Mutating a minibinder against a Devosia DUF551 protein

The starting design is an 88-residue minibinder with a β-sheet and a helix, and it has no well-defined position on its target, a DUF551 domain-containing protein from Devosia sp. MC521. Every structure and outcome here comes from computer prediction, and none from an experiment.

Target, possibly a single domain of the protein: MTDLRDIERLVNSADQWEPPTEAELAAAPLLEGWALIKDADDEDDLPVVMGIITGHPIVPDGTIHFGAECFAMDPDWTWIMTMARLYRLGEPIWANPGEVYGNDD

Starting design: KKITFEKFEYDDDTNEWIGKGEIDGNEATLRLYKDDEDDNVYKLEIKLDGNPEIIVIFFDADDEEDRELALRMAVIAFQTLISLLEKQ

The predicted pose of the binder on its target:
Amino acid sequence: MTDLRDIERLVNSADQWEPPTEAELAAAPLLEGWALIKDADDEDDLPVVMGIITGHPIVPDGTIHFGAECFAMDPDWTWIMTMARLYRLGEPIWANPGEVYGNDD
Amino acid sequence: KKITFEKFEYDDDTNEWIGKGEIDGNEATLRLYKDDEDDNVYKLEIKLDGNPEIIVIFFDADDEEDRELALRMAVIAFQTLISLLEKQ
């Protein structure tokens, strides 16, 4: 699912961008239980981030959400920049292997 | 677990992209449309044949002119969701 090499690439790219300000982070929606998703057939494609979202201006809290293509990620994994918007990140999906995400019911 | 997907076709009357897929022999209809014009928020509705419930996924797409990217994200989202459900 999530390839750690993709995380490493995004973290390494973070130095090429201005880090988000405190105001930008405070306004950014939060993705919890997140994962990076990529078509396995194209190793050069940027991954997409997904997770359970809160604090999005439009999307209801607690829904499954997919961001746009990711291009930079905080070395401490607290935020991720995508082509559409900045997201804050909570725990990744593999941190709680017993939890079930999505519309299980 | 056999998952197949057909390309989306645009419906000019509803301004929606309509797709067809299949999960283990069950047909799925996918409806992709812009949920909010100002923030490029897209909504993907997934309806499995024989199931009254509709699965709803929201996603952000890139800039206003990037509808092809939004379609690719919808396909990725659909395939990813099915893979996560199959891990149950």

Each mutant is made from, and compared with, the best design so far, called the template. Mutations are always in the binder.

1. Is D60H likely to harm binding? Yes, it is predicted to. The mutation replaces an acid on the binder's sixth strand with a histidine ring. Neither version settles on the target, so there are no dependable contacts to explain the drop.

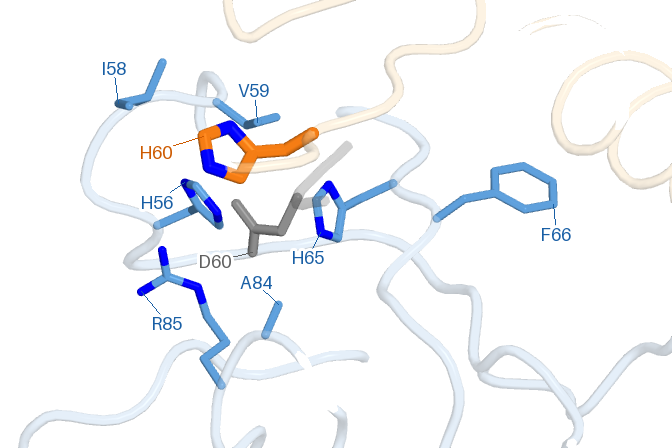
D60H near target H56, H65 and R85, with the old side chain gray, the new one orange and target residues blue. Here and below, any dashes link polar atoms that lie close in one sampled model; the description keeps to bonds found in a majority of the models.

2. Is F58M with I76V beneficial, detrimental or neutral? Detrimental, by prediction. A ring on strand 6 becomes a flexible chain, and a helix side chain shrinks. The placement stays uncertain, and neither mutation can be singled out.

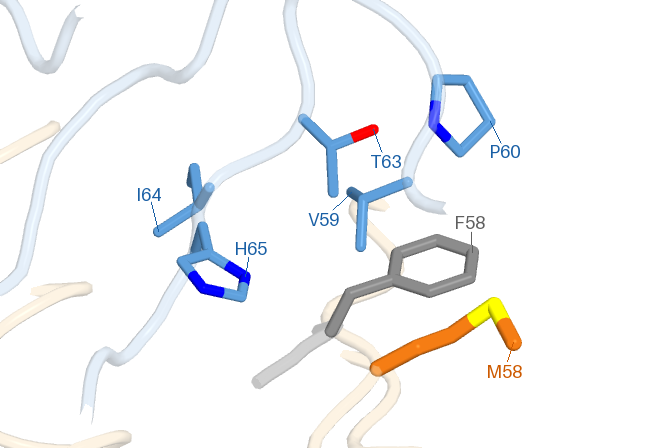
F58M with target V59, P60 and T63 to H65.

3. If built, would a mutant with F59Y and Q88L beat the template? Probably not; it is expected to fall short. It adds a hydroxyl on strand 6 and makes the last residue hydrophobic, but still finds no clear docking position.

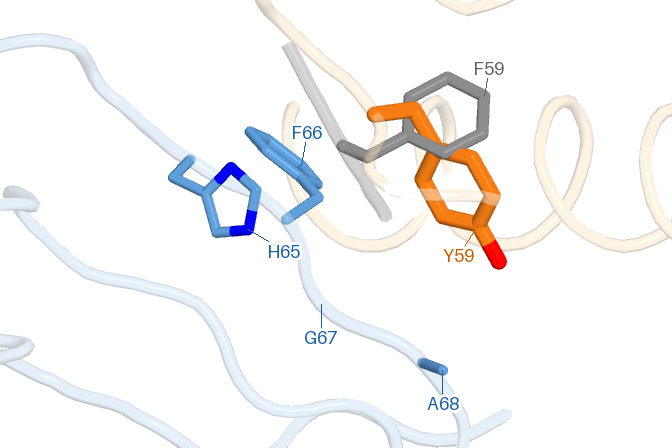
F59Y with target H65 to A68.

4. Would E53M with A61R destabilise the complex? Yes, the prediction is for a less stable one. These loop mutations remove a negative charge and add a positive one. With the binder still unplaced, the cause is unclear.

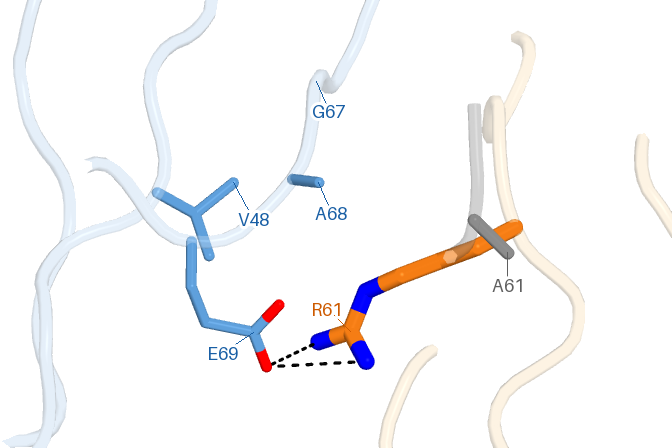
A61R with target V48 and G67 to E69.

5. Are I57V and D60Y together likely to hurt binding? Yes, they probably do. Both lie on strand 6, where one trims a methyl group and the other exchanges an acid for a large ring. No reliable interface emerges, so the starting design remains the template.

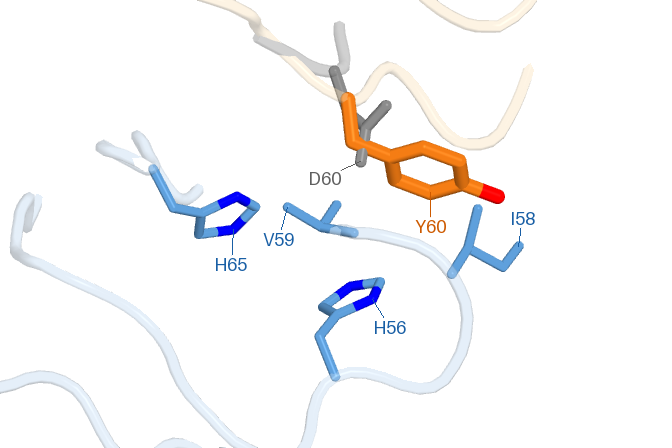
D60Y, with the old binder laid onto the new pose, near target H56, I58, V59 and H65.

6. Does I57V alone help, hurt or change nothing? It is predicted to help, and this mutant becomes the template. The binder now takes a definite position, with V57 against target I64 and F66. Valine keeps the branched shape that suits a strand, and its smaller size may let the strand approach the target. The result also points to D60Y as the liability in mutant 5.

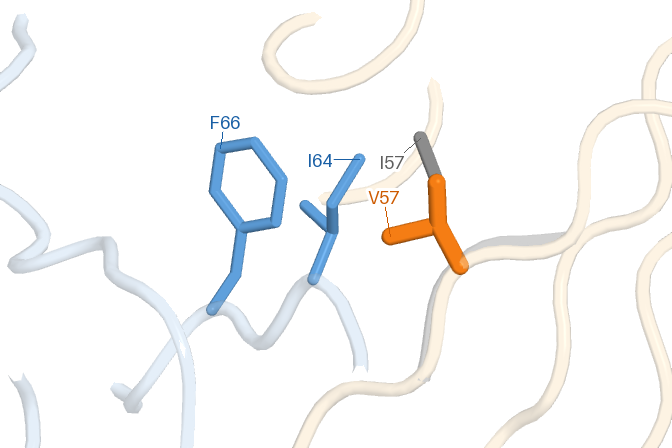
I57V with target I64 and F66.

7. Would L69Y outperform the template? Most likely, yes, and it is carried forward. On the binder's helix, leucine rests against target E69. Tyrosine keeps that contact and adds a hydrogen bond to the backbone of the same residue. A broad ring with a polar tip plausibly suits this partly polar spot.

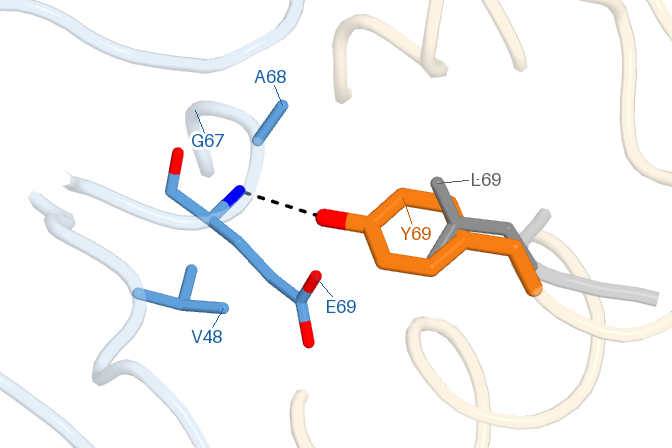
L69Y with target V48 and G67 to E69.

8. Would F58Y with I76L weaken the complex? No, it is likely stabilised, and both mutations join the template. Binder residue 58 still lies against target V59 and P60 and pairs its backbone with target I64 and F66, as neighbouring strands do in a sheet. It loses contact with target T63 and a backbone hydrogen bond to target H65. On the helix, L76 keeps target I37 and also reaches target V48. That wider hydrophobic contact may help, but the two mutations cannot be judged separately.

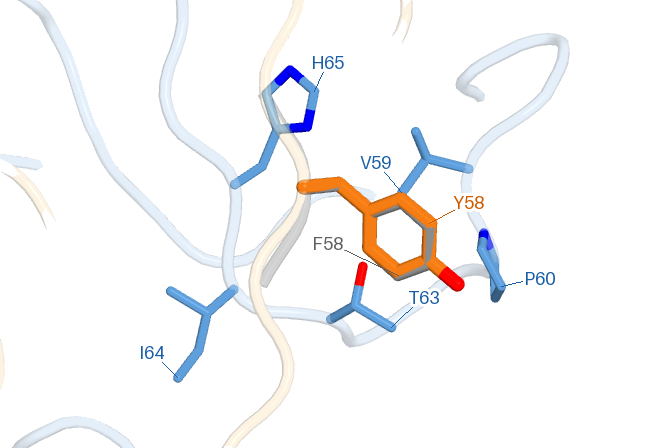
F58Y with target V59, P60 and T63 to H65.

9. Is the reversal Y69L likely to be harmful? Yes, predicted binding falls sharply. Tyrosine sits against target E69, whereas leucine only grazes it. In this template the tyrosine shows no hydrogen bond there, so the reach of its ring may matter in itself. Y69 stays.

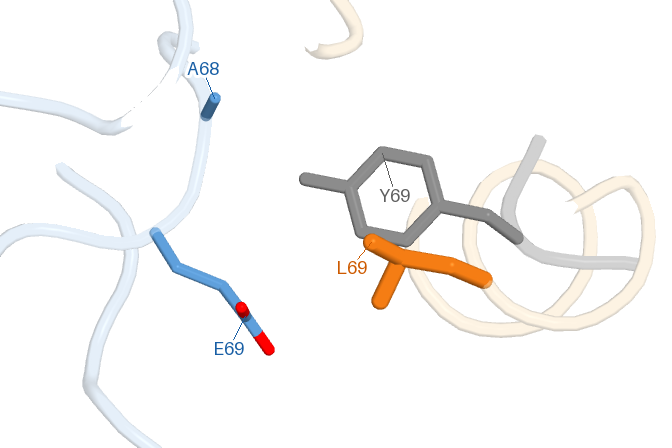
Y69L with target A68 and E69.

10. On the present template, is D60H good, bad or indifferent? It is predicted to be very bad. Binder D60 hydrogen-bonds to target H56, H65 and Y87, forms a salt bridge with target R85, and pairs its backbone with target F66. With histidine, the binder no longer docks reliably. The likely reason is that histidine lacks the negative charge this polar pocket favours.

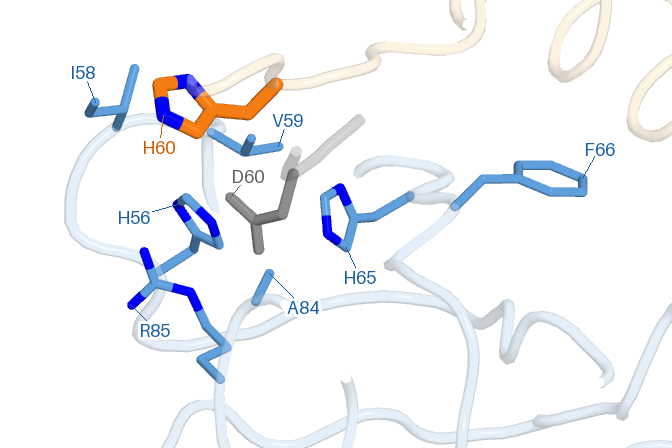
D60H with target residues including H56, H65, F66 and R85.

11. Would a mutant with V56W and A77W bind better than the template? Probably not; it is expected to fall far short. On strand 6, V56 brushes target I64, but W56 finds no lasting partner. On the helix, W77 meets target F66 just as alanine does. Binder L76 picks up target K38, while binder L81 loses target I64. This suggests that the added bulk shifts the helix, though either tryptophan could be responsible.

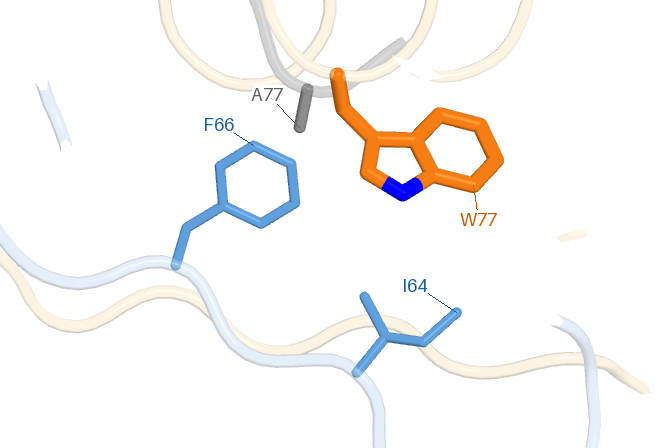
A77W with target I64 and F66.

12. Would D35V with D39Y loosen the complex? No, it is predicted to be more stable, and both loop mutations are kept. Binder residue 35 has no consistent target contact in either form. Binder Y39 extends the aspartate's contact with target I58 to target P57, and binder Y58 regains its backbone hydrogen bond to target H65. A ring should suit proline and isoleucine better than a charge does, but a contribution from D35V cannot be excluded.

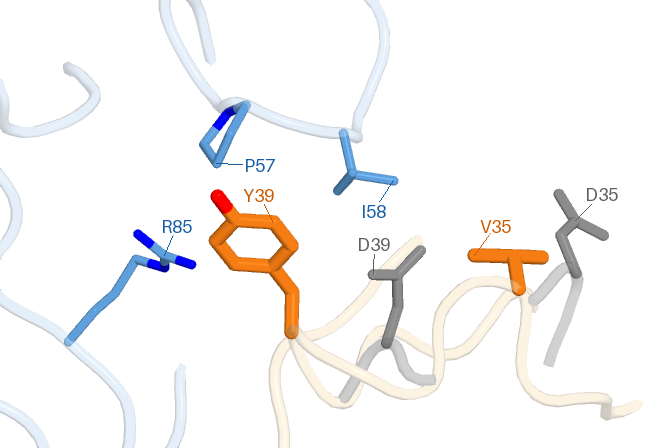
D39Y and D35V with target P57, I58 and R85.

13. Are E53D and D60L likely to damage binding? Yes, severely, according to the prediction. The binder loses its defined position. Its E53, in a loop, has no regular target contact to give up, so suspicion falls on D60L. Leucine is close to aspartate in shape but can form neither its side-chain hydrogen bonds nor its salt bridge with target R85.

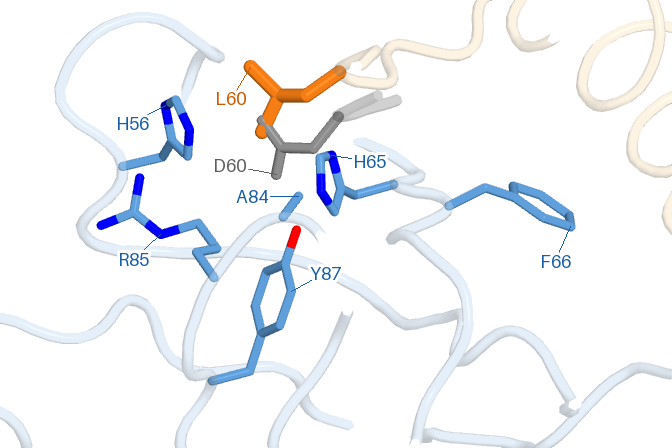
D60L with target residues including H56, H65, R85 and Y87.

14. Is Y39Q a gain, a loss or a draw? A predicted draw, so the template keeps Y39. Glutamine gives up the packing against target P57 and I58 and hydrogen-bonds to target R85 instead. This loop position seems able to use either kind of contact.

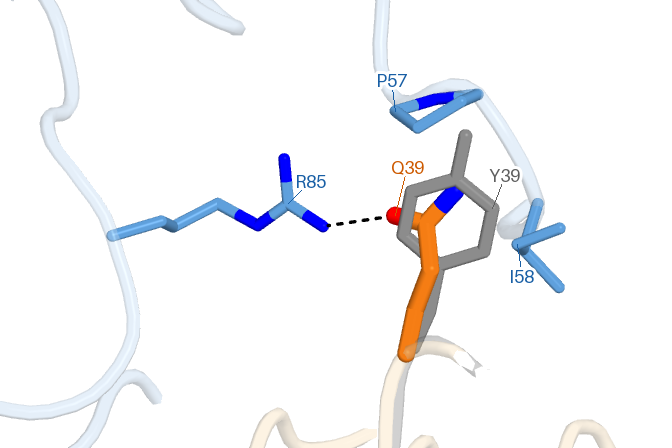
Y39Q with target P57, I58 and R85.

15. If made, would D62V overtake the template? Probably not; they should be about even, and D62 stays. Aspartate and valine both touch target M83 from the loop after strand 6. The charge here appears to contribute little.

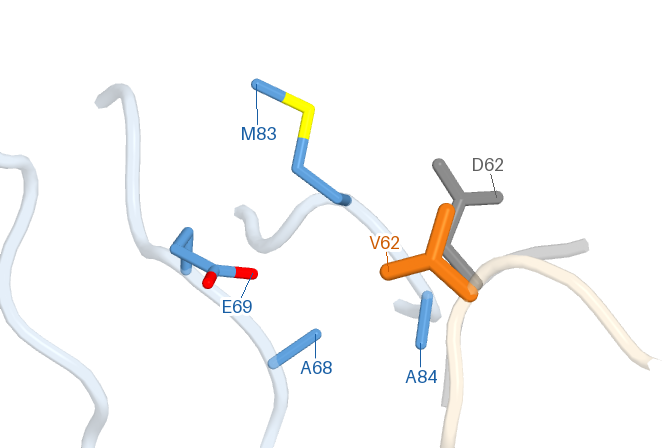
D62V with target A68, E69, M83 and A84.

16. Would D60M with L84F destabilise the complex? Yes, the predicted loss is large, and the docking becomes uncertain. Methionine removes the carboxylate that engages target H56, H65, R85 and Y87. Phenylalanine enlarges a helix residue that lies against target M1 and M50. Losing the acid could be enough, given mutant 10, so this says little about L84F.

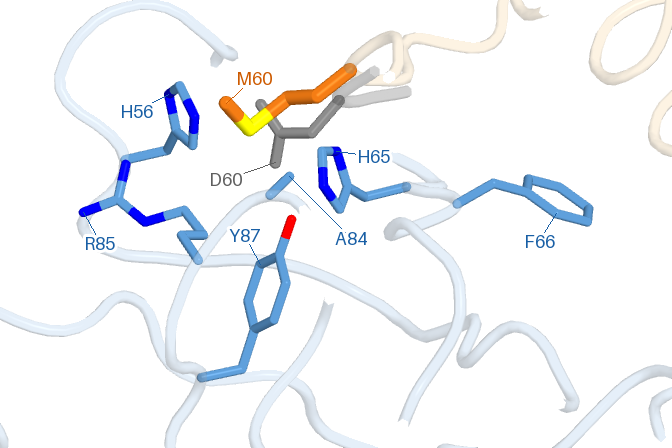
D60M with target residues including H56, H65, R85 and Y87.

17. Are V41A and M73F likely to impair binding? Yes, it is predicted to weaken. On strand 5, alanine loses valine's light contacts with target H56, I58 and V59. On the helix, F73 keeps target V48 but trades target F66 for target E69. Binder Y39 gains contacts with target H56 and R85, while binder D60 loses its salt bridge and binder Y58 its backbone bond to target H65. The interface seems to rearrange unfavourably, through either mutation or both.

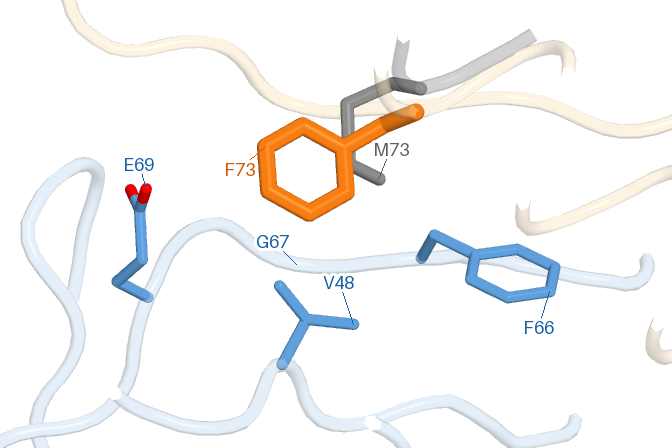
M73F with target V48, F66, G67 and E69.

18. Is D60E beneficial, detrimental or neutral? Beneficial, by prediction, and it enters the template. Glutamate keeps the salt bridge with target R85, the hydrogen bond to target H56 and the backbone pairing with target F66. It drops the bonds to target H65 and Y87 but touches target A84, and binder L84 now reaches target I93. The charge thus seems more important than the full set of hydrogen bonds, and the longer side chain may let the binder sit better.

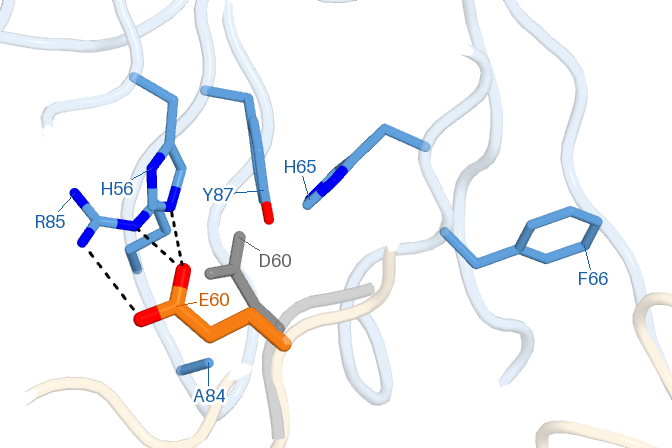
D60E with target residues including H56, F66, A84 and R85.

19. Would F59I bind better than the template? Probably not; they are expected to be level, and F59 stays. On strand 6, phenylalanine packs against target F66, which isoleucine only skims. Binder T80 gains target M50, binder L84 trades target M50 for target Y101, and binder Y69 loses a hydrogen bond to target E69. These shifts may roughly cancel.

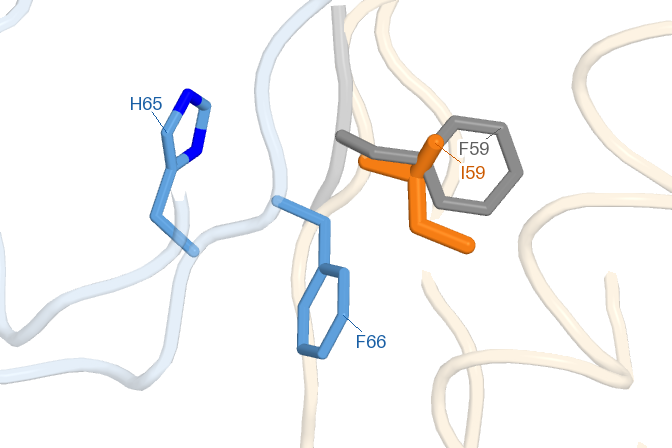
F59I with target H65 and F66.

The best design overall is mutant 18, which carries D35V, D39Y, I57V, F58Y, D60E, L69Y and I76L. It is predicted to bind far better than the starting design, with a well-defined interface.

Final design: KKITFEKFEYDDDTNEWIGKGEIDGNEATLRLYKVDEDYNVYKLEIKLDGNPEIIVVYFEADDEEDREYALRMAVLAFQTLISLLEKQ

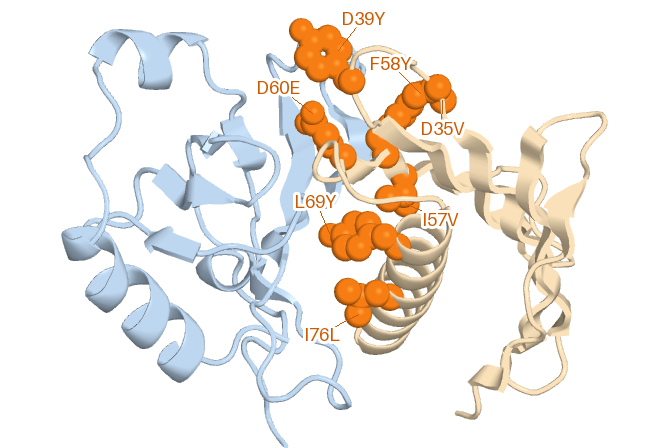
The final complex, with the target pale blue, the binder pale orange and side chains that differ from the start as orange spheres.

For this target, the predictions favour a binder strand that pairs its backbone with target I64 to F66. Along that strand, they prefer valine to isoleucine at binder position 57, retain an aromatic ring at 58 against target V59 and P60, and accept phenylalanine or isoleucine at 59. The clearest requirement is an acid at binder position 60, facing target R85 and H56, with glutamate ahead of aspartate.

Beside the strand, the favoured helix puts tyrosine at binder position 69 against target E69. Binder M73, L76, A77, T80, L81 and L84 cover a largely hydrophobic surface that includes target I37, V48, M50, I64 and F66. The loops are more forgiving, accepting tyrosine or glutamine at binder position 39 and aspartate or valine at 62.

The predictions count most clearly against removing the acid at binder position 60 or returning 69 to leucine. Larger rings at binder positions 56, 73, 77 and 84 also call for caution, although each appears only alongside another mutation.